Side-chain replacements in a minibinder against bacterial tRNA-specific adenosine deaminase

The target was a bacterial tRNA-specific adenosine deaminase, an enzyme that converts adenosine to inosine in tRNA.

Target sequence: MDPSDYPHFMELALREAQLAFEENEVPVGAVVVFENKVIGRGHNRTIALADATAHAEIIALSAAYGHFSDWRLEDCYLFSTLEPCVMCSGAAVLSRIRTIVYGASDPKFGGCGSIFTIPSETKLNHRCEIVRGVCEEEVAALMKLFFQQVRQNKSKVN

The site lay mainly along two helices, one near each end of the target chain, where exposed leucines and a phenylalanine sat among charged side chains and glutamines. A 92-residue minibinder faced it with two helices and the loop between them.

Starting binder: DDEYDNYTEEEIRERLRRLRFLANQLEQGLDSGDFDSEDLDEFMRILRLLLRRVERMLEYIKNNPGFRDYYERFKELREQVEELIRRVKRQQ

The predicted pose of the binder on its target:
Amino acid sequence: MDPSDYPHFMELALREAQLAFEENEVPVGAVVVFENKVIGRGHNRTIALADATAHAEIIALSAAYGHFSDWRLEDCYLFSTLEPCVMCSGAAVLSRIRTIVYGASDPKFGGCGSIFTIPSETKLNHRCEIVRGVCEEEVAALMKLFFQQVRQNKSKVN
Amino acid sequence: DDEYDNYTEEEIRERLRRLRFLANQLEQGLDSGDFDSEDLDEFMRILRLLLRRVERMLEYIKNNPGFRDYYERFKELREQVEELIRRVKRQQ
């Protein structure tokens, strides 16, 4: 994939993130891309599904497995608005993702450079390329506005 | 510099929708009155981002008249963003 296409696919991940925002979920979105076609998409649904693992990346990866009828997503790109956490970084490695592209870093849970760099670990049997900072400002804006809304809603209850 | 060299109509429509969504959410944050000076600095950073993106789209559409139907919609969004910038400045 030509890196000049990364903003296009990050925009599609941001569309998923907006859906999460509208569902009152932390606004993280993800898409899996093969040969410049989206083959899986998802957004954060941990509250809606009562499932701590219902992250955008996990949902997008799971949908992409159906495209190949296989868990190996070789030559696929994972786009996530927020840096994948430890769990999702490990899932990307297990899925054989070629490249992980993300927007904003996650200093609290990030597994792709912030806390750990799981996709670069040489002792694992697969490594993903990591590209960061794609649409970073827009991702950060969405996150800021979401948590501002959460604060306002708590104030109204009190 | 340039995130896209070409836009489809769908991409233009989705960008308009997303930028408008962010502007509307920021406006709701300002209307709430529940913010401090650090929030205002962040709102200004977001508004400057929105303005840059809208102005880039206006220039793109100017140079690609097949999408001229979107020009007025982005112009309206620019006006909303500019007013929000003035609101933030008055509170800083």
């Amino acid at each position: 994939m030509d890196p000049s296409d990364y903003p296009h696919f990050m925009e599609l991940a941001l569309r998923e993130a907006q859906l999460a925002f509208e569902e009152n979920e932390v606004p993280v979105g993800a898409v899996v891309v093969f040969e410049n076609k989206v083959i899986g998409r998802g957004h954060n649904r941990t509250i809606a599904l009562a499932d701590a693992t219902a992250h955008a990346e996990i949902i997008a990866l799971s949908a992409a497995y159906g495209h190949f009828s296989d868990w190996r997503l070789e030559d696929c790109y994972l786009f996530s608005t927020l840096e994948p956490c430890v769990m999702c970084s490990g899932a990307a490695v297990l899925s054989r993702i070629r490249t992980i592209v993300y927007g904003a870093s996650d200093p609290k849970f990030g597994g792709c450079g912030s806390i750990f760099t799981i996709p670069s670990e040489t002792k694992l049997n697969h490594r993903c390329e990591i590209v960061r900072g794609v649409c970073e400002e827009e991702v950060a804006a969405l996150m800021k506005l979401f948590f501002q809304q959460v604060r306002q809603n708590k104030s109204k209850v009190n | 510099d340039d995130e896209y060299d070409n836009y489809t109509e769908e991409e233009i429509r989705e960008r308009l929708r997303r930028l408008r969504f962010l502007a509307n959410q920021l406006e709701q944050g300002l209307d709430s009155g529940d913010f401090d000076s650090e929030d205002l600095d962040e709102f200004m950073r977001i508004l400057r981002l929105l303005l840059r993106r809208v102005e880039r789209m206006l220039e793109y559409i100017k140079n690609n008249p097949g999408f001229r139907d979107y020009y007025e919609r982005f112009k309206e969004l620019r006006e909303q963003v500019e007013e929000l910038i003035r609101r933030v400045k008055r509170q800083q």

Below, target residues are always labelled as such, and all others belong to the binder. At the start, F21, L22, L26, F43 and I46 formed the binder's hydrophobic face, with salt bridges around it. Each mutant was made from the current lead, initially this design, and compared with it. All structures and binding effects were computed, so however plausible they look, they remain predictions.

Mutant 1. R17->Q and Q25->I in helix 1, with D34->E in the connecting loop, made binding far less likely by the model. Q17 removed a positive charge from beside target R15, and I25 kept the packing on target F21 and L145. However, D34 had hydrogen-bonded to target Q148, R151 and S155, whereas the longer E34 only grazed the surface, and S32 lost its packing on target Q152. Loosening the loop may have outweighed any relief of repulsion.

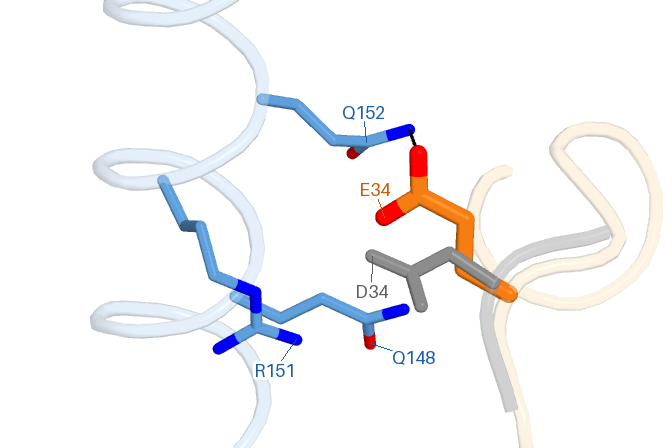
D34->E near target Q148, R151 and Q152, with the old binder laid onto the new pose (old side chain gray, new orange, target residues blue). Here and below, any dashes link polar atoms that lie close in one sampled model; the text follows the consensus of the predictions, so the two can differ.

Mutant 2. With R17->E and G29->R, both in helix 1, the model judged the binder more likely to bind. Glycine had scarcely reached target Q152, but arginine hydrogen-bonded to target Q148, Q149 and the backbone of target L145. Its long side chain carries several donors, which suits amide and carbonyl oxygens. E17 made no lasting contact but ended the like-charge approach to target R15. Either replacement could have helped, and both were carried forward in the current lead.

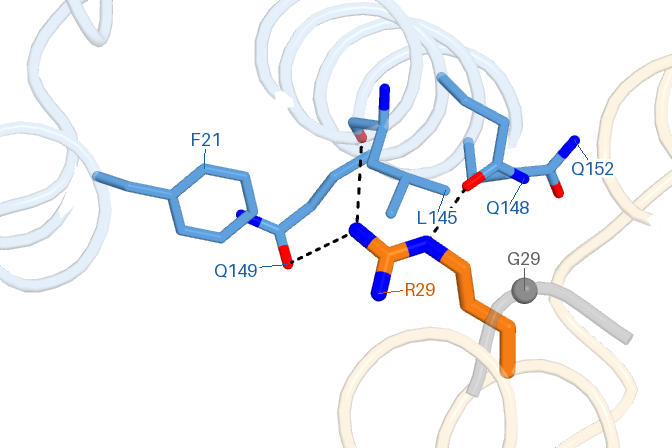
G29->R with target F21, L145, Q148, Q149 and Q152.

Mutant 3. I12->V in helix 1, F35->Y in the loop and E42->D in helix 2 left the design far less likely to bind, by the model. No reliable placement on the target emerged. E42 had rested against target K144, which a shorter aspartate might reach poorly, while F35 had been marginal and I12 had made no steady contact. The old contacts did not explain so large a loss from such conservative changes.

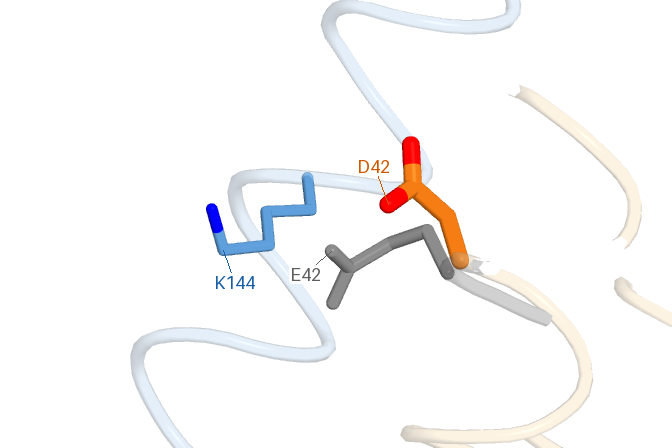
E42->D beside target K144, with the mutant laid onto the earlier design's pose.

Mutant 4. E10->K in helix 1 and L49->V in helix 2 lowered the modelled likelihood of binding. Position 10 held no steady contact in either form. L49 had packed against target E137 and E138, while the shorter valine reached only the first, and the salt bridge to target E138 passed from R15 to R18. Reduced reach, valine's weaker helix preference or the charge reversal could each have contributed.

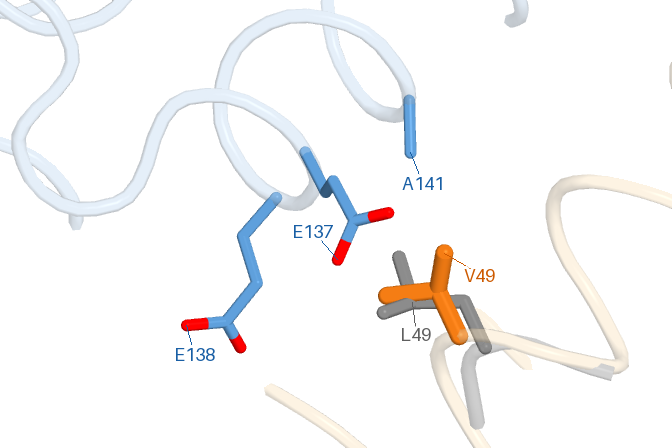
L49->V beside target E137, E138 and A141.

Mutant 5. The combination of F21->L, Q25->Y and D34->S was far less likely to bind according to the model, which could not dock it with confidence. In the current lead, F21 spread over target Q18, F21, E22 and L142, Q25 leaned on target F21, and D34 paired with target K156. Leucine offers less surface than a phenyl ring, tyrosine adds bulk a turn away, and serine cannot form a salt bridge. Any of these might have unsettled the interface.

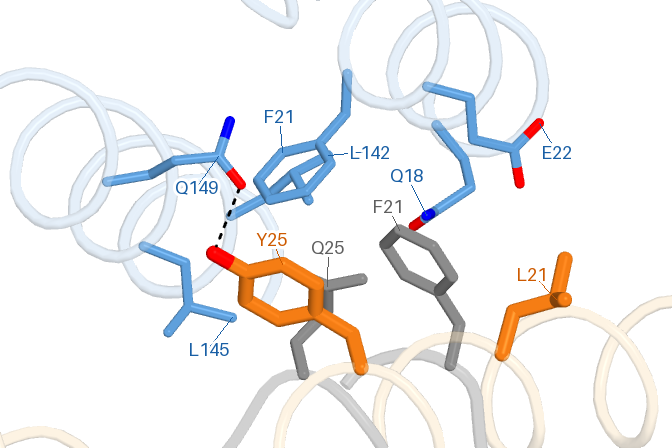
Q25->Y and F21->L among target Q18, F21, E22, L142, L145 and Q149.

Mutant 6. D2->F near the N-terminus, R18->Q in helix 1 and F43->L in helix 2 gave a design predicted to be much less likely to bind. F2 found no stable partner. Q18 hydrogen-bonded to the backbone of target E11 but lacked arginine's salt bridge to that residue and its packing on target L14. L43 only brushed target L145 and Q148, which the ring had covered. Both helices thus lost contacts, a plausible cause of the drop.

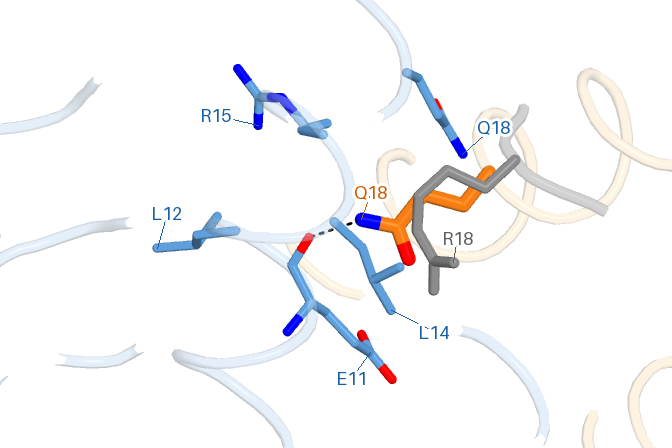
R18->Q with target E11, L12, L14, R15 and Q18.

Mutant 7. After F21->D and R29->Y, binding was far less likely by the model. There was no trustworthy complex to inspect. Aspartate put a small, charged group where a ring had lain against target F21 and the acidic target E22, so lost packing and repulsion were both reasonable suspects. Tyrosine also had fewer donors to offer target Q148 and Q149 than arginine.

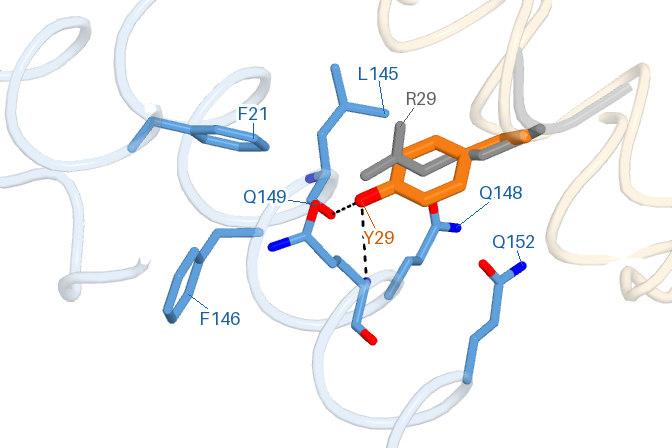
R29->Y with target F21, L145, F146, Q148, Q149 and Q152.

Mutant 8. L22->A in helix 1, paired with L49->V, sharply reduced the predicted chance of binding. The binder's position became uncertain. L22 had packed on target L142, a hydrophobic contact that alanine was probably too short to keep. Mutant 4 had still docked with V49, which cast suspicion on A22 or on the pairing, although A22 was never tested alone.

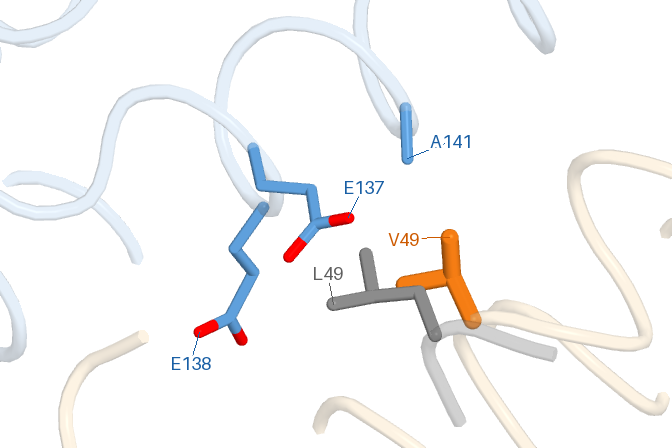
L49->V shown with target E137, E138 and A141.

Mutant 9. R15->A with R29->Y, both in helix 1, came out far less likely to bind in the model. Alanine gave up salt bridges to target E11 and E138. Y29 packed broadly on target L145, Q148, Q149 and Q152 and hydrogen-bonded to the target backbone, yet F43 lost its packing on target L145 and D34 its bridge to target K156. The ring's added contacts apparently did not make up for those lost.

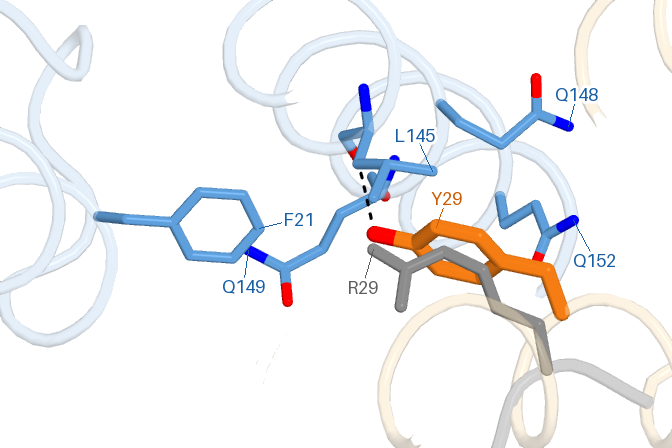
R29->Y among target F21, L145, Q148, Q149 and Q152.

Mutant 10. E11->Q and Q25->V in helix 1, with L49->M in helix 2, made the design more likely to bind, by the model. Q11 kept the hydrogen bond to target H8 without the charge. V25 packed on both target F21 and L145, where glutamine had reached only the former, so a nonpolar side chain seemed to suit that patch. M49 retained target E137 but not target E138, whose salt bridge moved from R15 to R18. Mutant 4 had shown that same pattern, making it a poor explanation for the gain. All three replacements entered the current lead, their separate effects unknown.

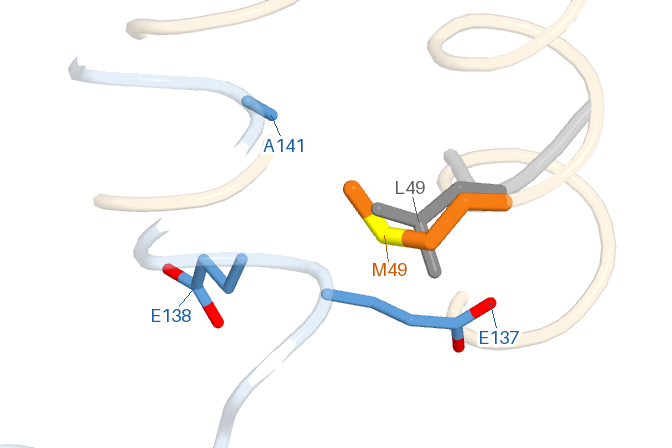
L49->M beside target E137, E138 and A141.

Mutant 11. For F35->M and E42->A, the model found binding far less likely. M35 lost the ring's faint contact with target Q148 and Q152, and position 42 moved from target K144 to target A141. The whole binder shifted, pulling D2 off target C135 and Y4 off target P7 and bringing binder R15 close to target R15. The acid beside the lysine, or the ring in the loop, may have helped to set the alignment.

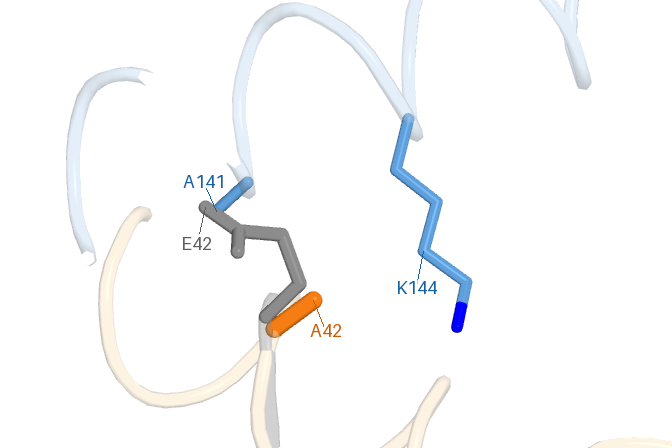
E42->A near target A141 and K144, with the old binder laid onto the new pose.

Mutant 12. Two helix 2 replacements, D39->N and F43->E, made predicted binding much less likely. D39 had formed a salt bridge with target R151 and hydrogen bonds with target Q148 and Q152, whereas neutral asparagine merely rested on target Q148. E43 no longer reached target L145, whose nonpolar side chain is a poor partner for a carboxylate. R29 also lost hydrogen bonds, suggesting a wider loosening along this target helix.

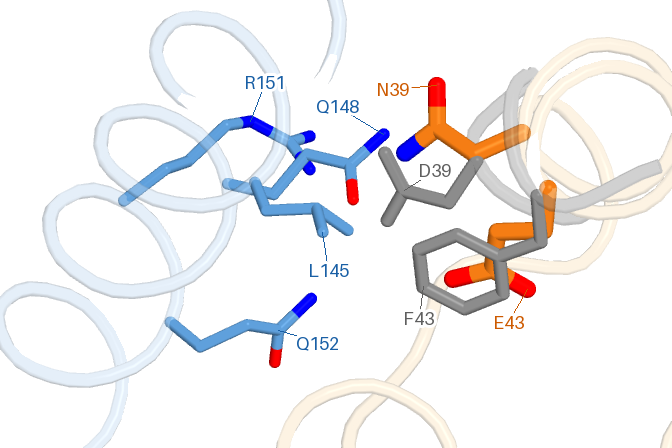
D39->N and F43->E with target L145, Q148, R151 and Q152.

Mutant 13. D34->V and D36->N in the loop, plus E42->S, yielded a binder far less likely to bind, by the model. V34 lost the salt bridge to target K156 and the backbone hydrogen bond to target Q148. Position 36 went from slight contact to nothing steady, and S42 lay on target A141 instead of target K144. The binder shifted as in mutant 11, which had also shortened E42. Removing three acids probably weakened the attraction to this basic stretch of the target.

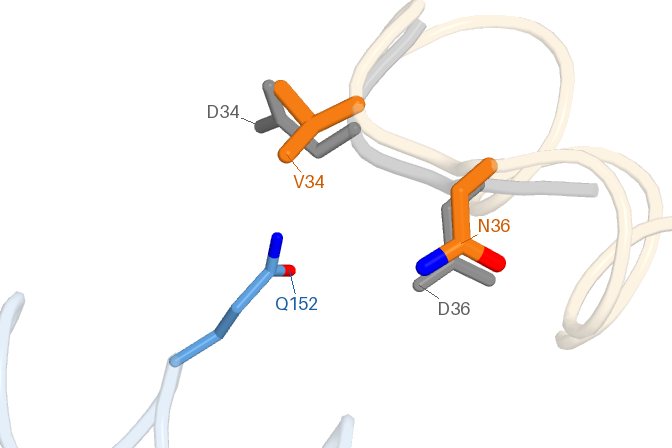
D34->V and D36->N near target Q152, with the old binder laid onto the new pose.

Mutant 14. F35->N together with F43->Y was less likely to bind, the model indicated. N35 stayed as peripheral as phenylalanine had been. Y43 preserved the packing on target L145 and Q148 and added a hydrogen bond to the latter. Meanwhile L22 came off target L142, and D34 lost its hold on target Q148 and Q152. Accommodating the hydroxyl or altering the loop may have cost more than the new bond returned.

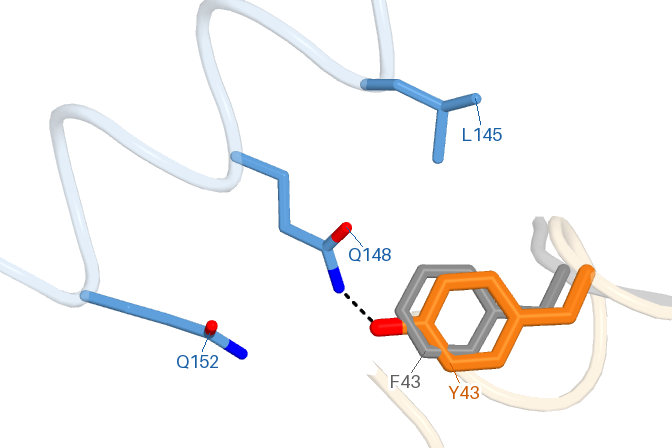
F43->Y beside target L145, Q148 and Q152.

Mutant 15. With E17->F, R18->V and D36->N, the design was about as likely to bind as the current lead, by the model. F17 gained packing on target R15. V18 still touched target E11, L14 and E138 but gave up arginine's salt bridges, and N36 remained at the fringe. New nonpolar contact may have balanced the lost charge pairs. These replacements were not kept.

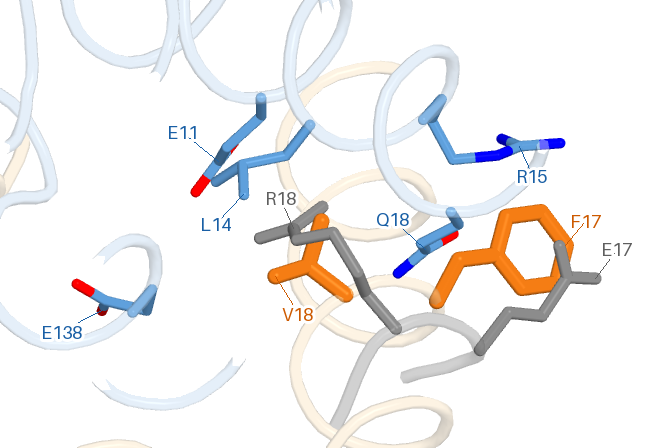
R18->V and E17->F with target E11, L14, R15, Q18 and E138.

Mutant 16. E14->P in helix 1, F35->Q and F43->S greatly lowered the modelled likelihood of binding. Proline removed the salt bridge and packing with target R15, and, lacking a backbone NH, may have distorted the helix. S43 lost target L145 and hardly reached target Q148, while Q35 stayed marginal. As in mutants 6 and 12, loss of the ring at position 43 accompanied a steep decline.

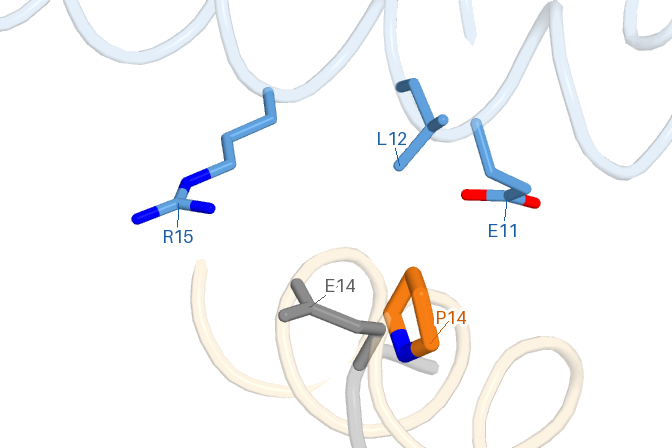
E14->P near target E11, L12 and R15.

The best design overall was mutant 10, which carried E11->Q, R17->E, Q25->V, G29->R and L49->M. By the model, it was far more likely to bind than the starting binder, and its interface was predicted with confidence.

Final binder: DDEYDNYTEEQIRERLERLRFLANVLEQRLDSGDFDSEDLDEFMRILRMLLRRVERMLEYIKNNPGFRDYYERFKELREQVEELIRRVKRQQ

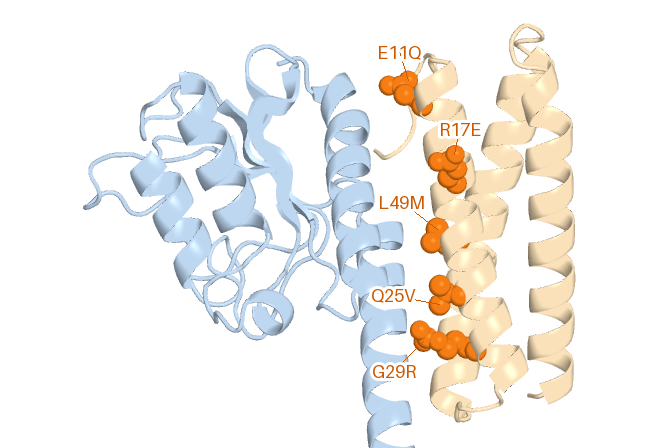
The final complex, with the target pale blue, the binder pale orange and side chains that differ from the start as orange spheres.

Because replacements always came in groups, the preferences at single positions were inferences. At the centre, the predictions favored a continuous nonpolar face: a ring at 21 against target F21, leucine at 22 against target L142, and V25, L26, F43 and I46 around target L145. Beside it they favored arginine at 29, donating hydrogen bonds to target Q148 and Q149.

At the rim, the predictions favored complementary charges. Acids at 34, 39 and 42 faced target K156, R151 and K144, respectively, and E14 faced target R15. Arginines at 15 and 18 met target E11 and E138, and those at 52 and 53 met target E137, although valine at 18 was tolerated in a mutant that also had phenylalanine at 17. The changes to avoid, by the model, were shrinking or charging the central hydrophobic residues, stripping or resizing the acids at 34, 39 and 42, and putting proline in helix 1. F35 also appeared worth keeping: it scarcely met the target, yet every mutant that replaced it was predicted to be less likely to bind.